The target is a DNA packaging protein, possibly just one domain of it.

Target sequence: MTVTVEDMRVMLNLDDDEGEKLLLVYIASATSFVKKAISTEADDAFFDRDDVAPLFKTAVMARTGTLYTYRVDTGDSSTYPIDATTNSIVGQLRGVYAVYAEEEANG

Starting nanobody, numbered sequentially along the chain: QVQLQESGGGLVQPGGSLRLSCAASGSSISRYVAGWYRQAPGKQREPVAISTSGSTLVYAEPVKGRFTISRDNAQNKVYLQMNSLKPEDTAVYYCWLLNKRTEEDSWGQGTQVTVSS

Predicted structure:
């Protein structure tokens, strides 16, 4: 379950050869950010769950789009605008992870 | 047009440390995504660490916790601190800059790192 450069080109309405190298960088950054925002201890098995993976992909795409859009304006600082879609999904998946983590601990 | 020169490579024993430096000229590194790639004999060049201005984006899994990328915009340099070196870290290490506006990348000539008893 991986966000691709083509996913981002479709989302951002970019030309076929636009943004290849930069999007790869920002996809990697967004993926790490979203995972850590949900849980610093969750493993890949959690993110591959059928009830997690589509929301996780959506959050990563939203964050990637924000990073790409503001790449020149902000100098790539942590002061990028808060992305409401990413924030909402992270909140939902923290709740899902809490249940998942309790089940693992009890069982 | 940015030009890159790496330094700091050499021979080191397992468990040792090295600090690689990349001096940039012709443009400010603040305009770029910066990174380090490596290429071991018989393998393809692979990313090691990638950073934007003051933020680390990616470390390759084998180097997490051991390597640290950093920048000094004032001196126009990018660094890779390599700790707890292992023989499998032996490679030529390349500095890489990706222009955030033009999306053109630039590469240094590489510096050899050899980790061996």
């Amino acid at each position: 379950m991986t966000v691709t450069v083509e996913d981002m080109r479709v989302m951002l309405n970019l030309d076929d050869d636009e943004g290849e190298k930069l999007l790869l960088v920002y996809i990697a950054s967004a993926t790490s950010f979203v995972k850590k925002a949900i849980s610093t201890e969750a493993d890949d098995a959690f993110f591959d769950r059928d009830d997690v993976a589509p929301l996780f992909k959506t959050a990563v795409m939203a964050r990637t789009g924000t990073l790409y859009t503001y790449r020149v304006d902000t100098g790539d600082s942590s002061t990028y605008p808060i992305d409401a879609t990413t924030n909402s999904i992270v909140g939902q998946l923290r709740g899902v992870y809490a249940v998942y983590a309790e089940e693992e601990a009890n069982g | 047009q940015v030009q890159l020169q790496e330094s700091g490579g050499g021979l080191v024993q397992p468990g040792g440390s090295l600090r690689l430096s990349c001096a940039a000229s012709g443009s400010s590194i603040s305009r770029y995504v910066a990174g380090w790639y490596r290429q071991a004999p018989g393998k393809q060049r692979e990313p090691v660490a990638i950073s934007t201005s003051g933020s680390t984006l990616v470390y390759a899994e084998p180097v997490k916790g051991r390597f640290t990328i950093s920048r000094d915009n004032a001196q126009n340099k990018v660094y890779l601190q390599m700790n707890s070196l292992k023989p499998e870290d032996t490679a030529v290490y390349y500095c890489w800059l990706l222009n955030k506006r033009t999306e053109e990348d630039s590469w240094g000539q590489g510096t050899q790192v050899t980790v061996s008893s």

All structures, and all gains, losses and neutral effects described here, are computed rather than measured.

The first variant has aspartate in place of Leu98, in the nanobody's CDR3 loop, and is predicted to bind more weakly. Leucine lies against the target's Lys21 and Leu22, both in a helix. With aspartate, the complex has no reliable modelled arrangement. A negative charge might seem a good partner for lysine, but the result suggests that the position is more useful as a nonpolar surface for the target's leucine and the hydrocarbon stem of its lysine. The starting design remains the current lead.

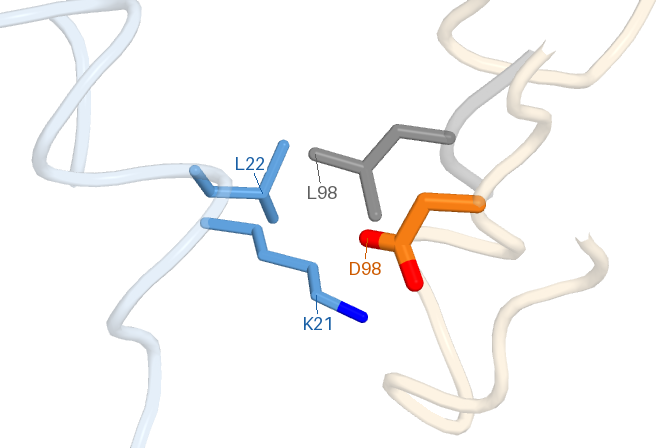
Aspartate in place of Leu98 beside the target's Lys21 and Leu22, with the old side chain gray, the new one orange and target residues blue. In every panel, a dashed line is a polar contact in that particular model; the text counts only contacts that most of the models share.

Asparagine in place of Leu98 is also predicted to be damaging. Again, no dependable binding geometry emerges to succeed the leucine's contacts with the target's Lys21 and Leu22. Asparagine is shaped much like aspartate but is neutral, so charge alone cannot account for both results. Loss of hydrophobic contact is the likelier common cause.

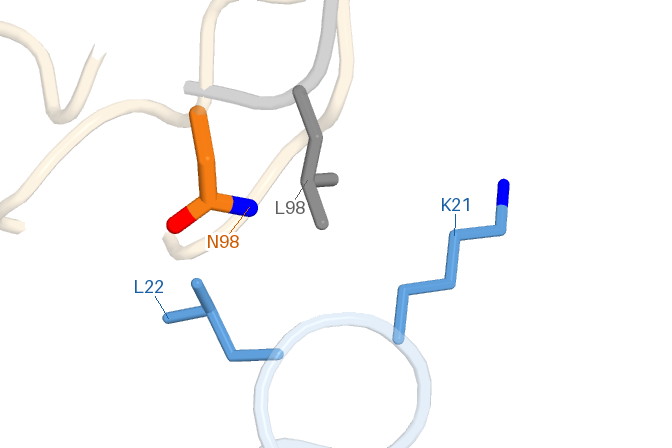
Asparagine in place of Leu98, with the target's Lys21 and Leu22.

With leucine in place of Glu103, also in CDR3, predicted binding is weaker. The glutamate rests against the target's Gly19 and Leu22 and makes hydrogen bonds to the Gly19 backbone and to Tyr68. A leucine side chain can form neither bond, which may be why this variant finds no well-defined position on the target. Glutamate stays.

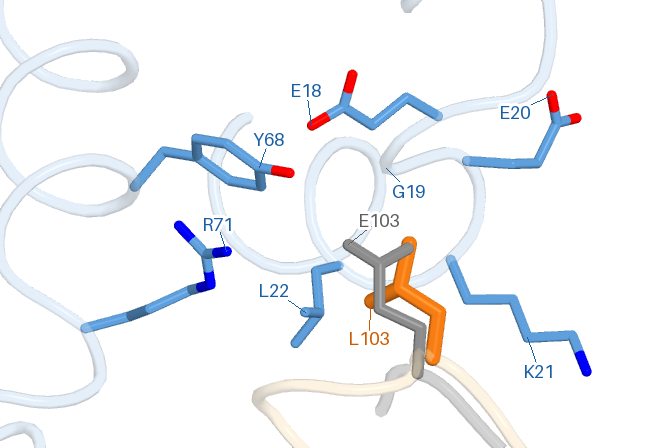
Leucine in place of Glu103, laid onto the earlier design's pose near the target's Gly19, Leu22, Tyr68 and Arg71.

Two CDR2 edits, glycine in place of Ser53 and arginine in place of Leu57, are together predicted to be tolerated, with little change in binding. The serine only grazes the target's Asp76, and glycine is similarly tentative with Gly75, Asp76 and Tyr80. The leucine has no consistent partner, while arginine just reaches the target's Ser32 and Lys36. No firm contact is made or broken, and neither edit is kept.

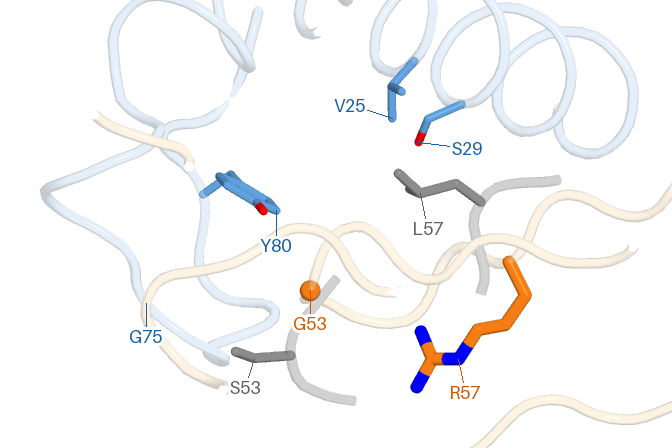
Glycine in place of Ser53 and arginine in place of Leu57, with the target's Val25, Ser29, Gly75 and Tyr80.

Arginine in place of Ser53, combined with leucine in place of Asp105 in CDR3, is predicted to weaken binding. The serine has little contact to lose, but the aspartate lies against the target's Lys21 and forms a salt bridge with it, which leucine cannot do. That loss is a plausible cause, although the variant's placement is too uncertain to inspect and the two edits are not separated. The current lead is unchanged.

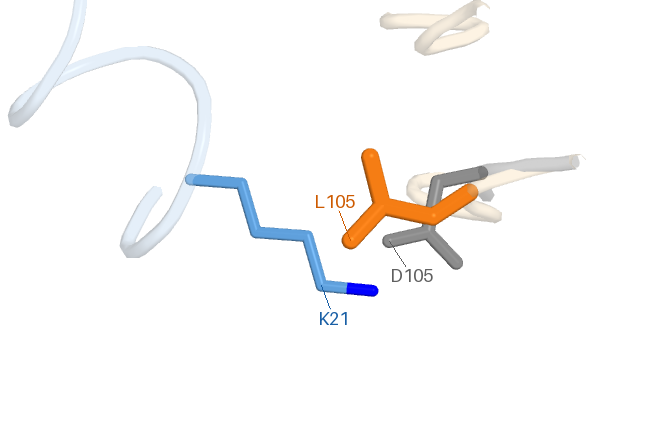
Leucine in place of Asp105, laid onto the earlier design's pose beside the target's Lys21.

Serine in place of Val58 in CDR2, with valine in place of Leu98, leaves predicted binding about the same. Serine keeps the contact with the target's Ala28. The shorter valine at 98 gives up the target's Lys21 but holds on to Leu22, and new contacts appear from the binder's Val33 to that leucine and from its Lys100 to the target's Arg71. This fits the idea that position 98 needs nonpolar bulk, with some latitude in shape. The edits are not carried forward.

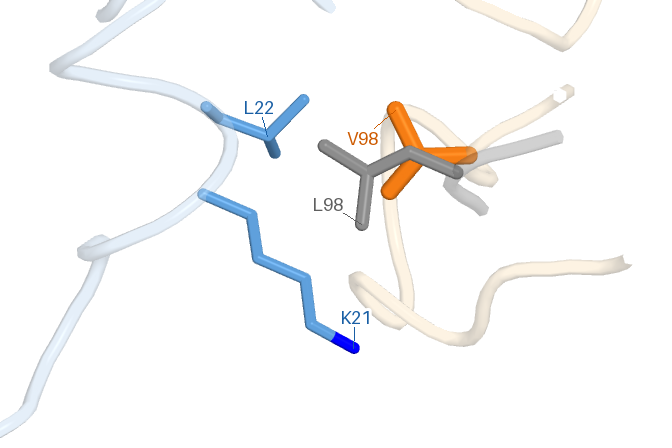
Valine in place of Leu98, with the target's Lys21 and Leu22.

A variant with isoleucine in place of Thr52 in CDR2 and glutamine in place of Leu98 is predicted to bind more weakly. In the current lead, the threonine sits against the target's Tyr26 and the leucine against Lys21 and Leu22. The variant cannot be placed with confidence. Another polar residue at 98 could be enough to explain this, so little can be concluded about isoleucine at 52. Both edits are dropped.

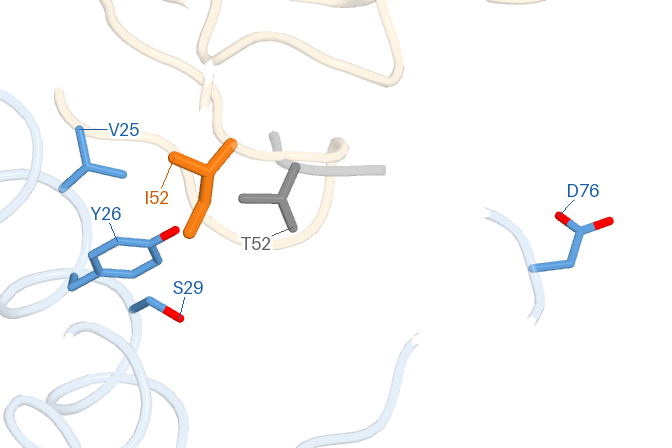
Isoleucine in place of Thr52, with the target's Val25, Tyr26, Ser29 and Asp76.

Proline in place of Leu98 and threonine in place of Asp105 are jointly predicted to be damaging. The two original residues both engage the target's Lys21, one through nonpolar contact and the other through a salt bridge, and without them no convincing complex is modelled. Threonine lacks the charge, while proline, though nonpolar, is compact and restricts the backbone. Either edit could be responsible, and neither is adopted.

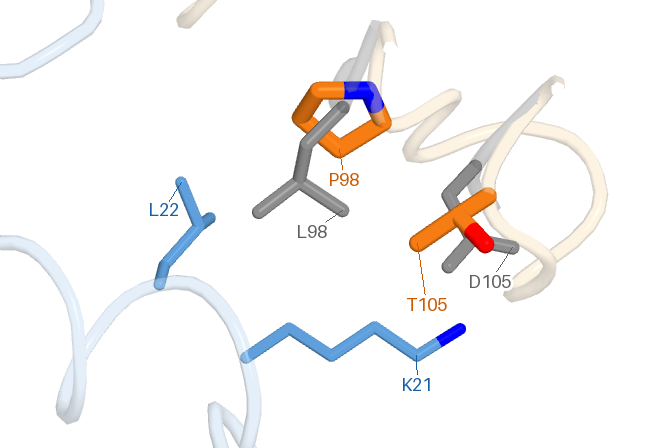
Proline in place of Leu98 and threonine in place of Asp105, laid onto the earlier design's pose near the target's Lys21 and Leu22.

Predicted binding is weaker with lysine in place of Thr52 and tyrosine in place of Asn99 in CDR3. The threonine touches the target's Tyr26, whereas the asparagine merely brushes Leu22. A charge beside the aromatic ring or the added bulk in CDR3 might be hard to accommodate, but the variant's orientation is unresolved and contacts cannot settle the matter. The starting design is still the current lead.

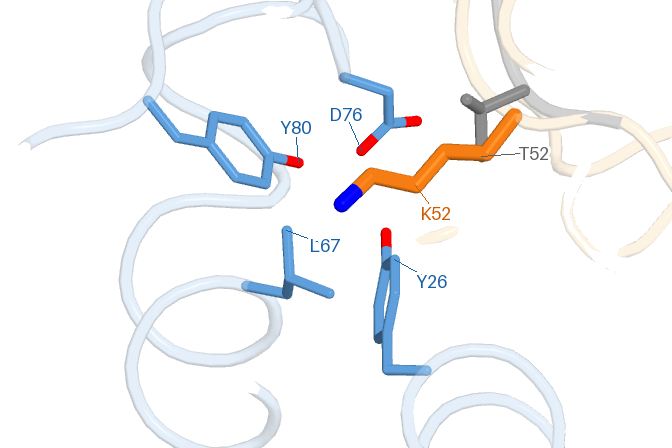
Lysine in place of Thr52, with the target's Tyr26, Leu67, Asp76 and Tyr80.

Tryptophan in place of Ile50 and leucine in place of Thr52, both in CDR2, are predicted to strengthen binding. Isoleucine touches only the target's Val25, while the broad indole ring covers Leu24, Val25 and Ala28. At 52, the contact grows from the target's Tyr26 alone to Val25, Tyr26 and Ser29. These residues form a largely nonpolar face across neighbouring helical turns, and burying more of it probably explains the gain. The credit belongs to the pair, and this variant becomes the current lead.

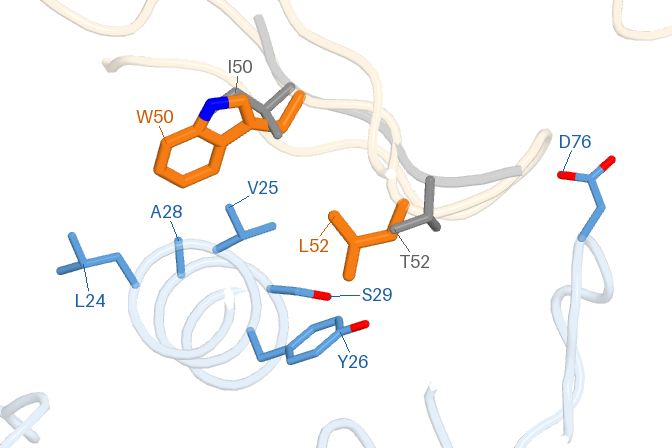
Tryptophan in place of Ile50 and leucine in place of Thr52, with the target's Leu24, Val25, Tyr26, Ala28 and Ser29.

Glutamate in place of Lys100, in CDR3, is predicted to be neutral. The hydrogen bond from this residue's backbone to the target's Arg71 survives the charge reversal, and the carboxylate adds a bond to the target's Tyr26. The extra bond brings no evident benefit, perhaps because a charged group pays to shed its water. The current lead keeps lysine.

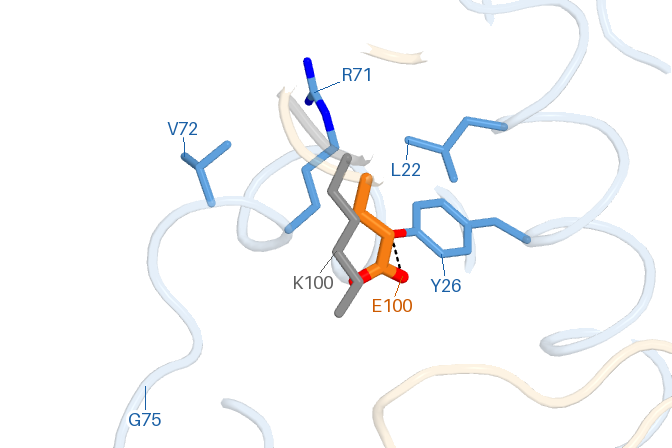
Glutamate in place of Lys100, with the target's Leu22, Tyr26, Arg71, Val72 and Gly75.

Leucine in place of Glu103, now made in the current lead with Trp50 and Leu52, is predicted to be tolerated, binding about as well. The hydrogen bonds to the target's Gly19 backbone and Tyr68 disappear, while contact with Leu22 persists. The same edit is predicted to damage the starting design, so the broader CDR2 contact may have made these bonds dispensable. With nothing gained, glutamate is retained.

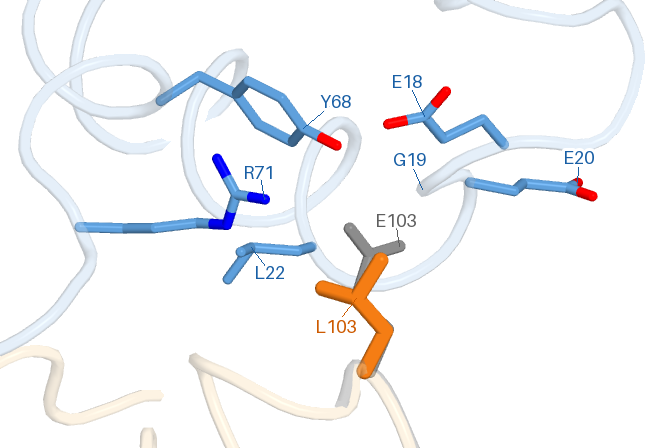
Leucine in place of Glu103, with the target's Gly19, Leu22, Tyr68 and Arg71.

The pairing of glycine in place of Leu98 with arginine in place of Lys100 is predicted to weaken binding. Arginine keeps the backbone bond to the target's Arg71, settles against Arg71 and Gly75, and forms a salt bridge with Asp76. The binder's Val33 also gains contact with the target's Leu22. Glycine, however, loses the target's Lys21 and scarcely reaches Leu22. Given the earlier results at 98, the missing side chain probably outweighs the additions, though it is not tested alone. Neither edit is kept.

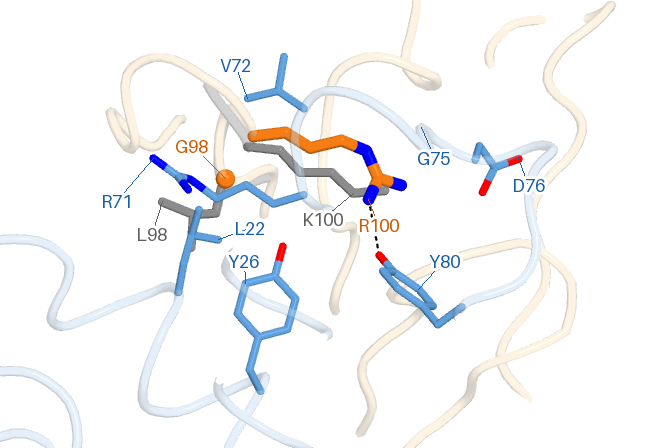
Glycine in place of Leu98 and arginine in place of Lys100, with the target's Leu22, Arg71, Gly75 and Asp76.

Leucine in place of Thr56, in CDR2, is predicted to be advantageous. Threonine makes only glancing contact with the target's Ser29 and Ser78, whereas the longer leucine lies against Tyr80 in a target loop. An aromatic ring is a good partner for an aliphatic side chain, and this new hydrophobic contact is the likely source of the gain. The edit joins the current lead.

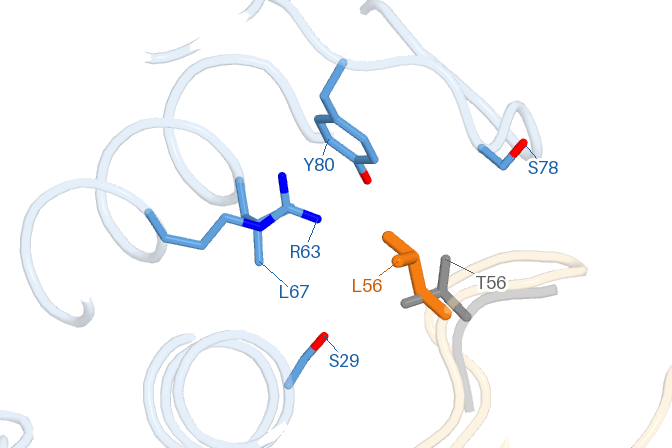
Leucine in place of Thr56, with the target's Ser29, Ser78 and Tyr80.

With arginine in place of Ser53 and glutamate in place of Lys100, predicted binding is stronger. Serine rests on the target's Asp76, while arginine lies against Tyr80 and donates hydrogen bonds to the backbone of Tyr70 and Ser77. At 100, glutamate keeps the contact and backbone bond with the target's Arg71 and gives up lysine's bond to the Gly75 backbone. In exchange it touches the target's Leu22 and bonds to both Tyr26 and Tyr80.

The surrounding contacts shift too. The binder's Gly54, Arg71 and Asn73 all release the target's Asp76. Gly54 instead pairs backbone to backbone with the target's Ser78, and the binder's Arg101 meets the target's Val72. Since glutamate alone is predicted to be neutral in an earlier lead, the gain may come from arginine or from the two residues engaging Tyr80 together. Both edits enter the current lead.

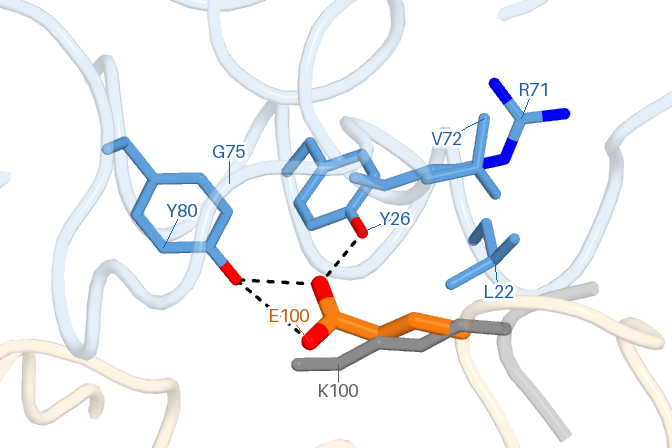
Glutamate in place of Lys100, with the target's Leu22, Tyr26, Arg71 and Tyr80.

Methionine in place of Val58, together with phenylalanine in place of Arg101 in CDR3, is predicted to be severely damaging. Each new residue keeps its predecessor's partners on the target: Ala28 and Ser29 for position 58, and Val72 for position 101. The binder's Arg53 gains a hydrogen bond to the target's Tyr80, but Gly54 loses its backbone bond to the target's Ser78, and Glu100 no longer rests against the target's Arg71. These modest changes do not explain so large a drop, and both edits are discarded.

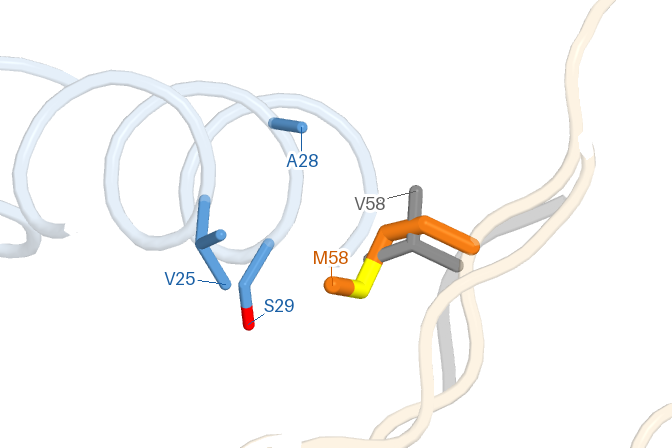
Methionine in place of Val58, with the target's Val25, Ala28 and Ser29.

The best design overall carries Trp50, Leu52, Arg53, Leu56 and Glu100. It is predicted to bind far more strongly than the starting nanobody, although its modelled interface is only moderately certain.

Final sequence: QVQLQESGGGLVQPGGSLRLSCAASGSSISRYVAGWYRQAPGKQREPVAWSLRGSLLVYAEPVKGRFTISRDNAQNKVYLQMNSLKPEDTAVYYCWLLNERTEEDSWGQGTQVTVSS

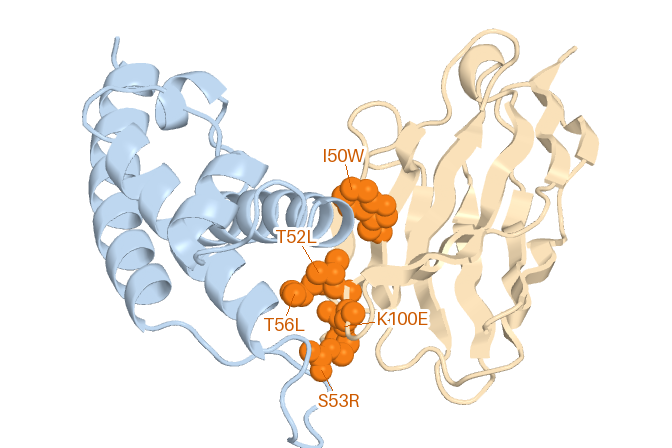
The whole final complex, with the target pale blue, the binder pale orange and the side chains that differ from the start as orange spheres.

Against this target, the predictions favor broad nonpolar coverage of the helix from Lys21 to Ser29. The binder's Trp50 and Leu52 supply it around the target's Val25, supported by Val33, Val58 and Trp96, while Leu98 covers the target's Lys21 and Leu22. Next to it, the binder's Asp105 provides a counter-charge for that lysine. The target's loop residues from Arg71 to Tyr80 suit a mixture of chemistries: a leucine at binder position 56 against Tyr80, and Arg53 paired with Glu100 to bond to the loop backbone and to the target's Tyr26 and Tyr80. The binder's Glu103 adds polar contacts that seem to matter less once CDR2 covers more of the helix.

The clearest thing to avoid is a polar side chain at binder position 98. Glycine or proline there, loss of Asp105, and lysine at 52 are also suspect, though each is seen only alongside another edit. The predictions strongly disfavor methionine at 58 combined with phenylalanine at 101, so added hydrophobic bulk is best reserved for positions where it reaches new target surface.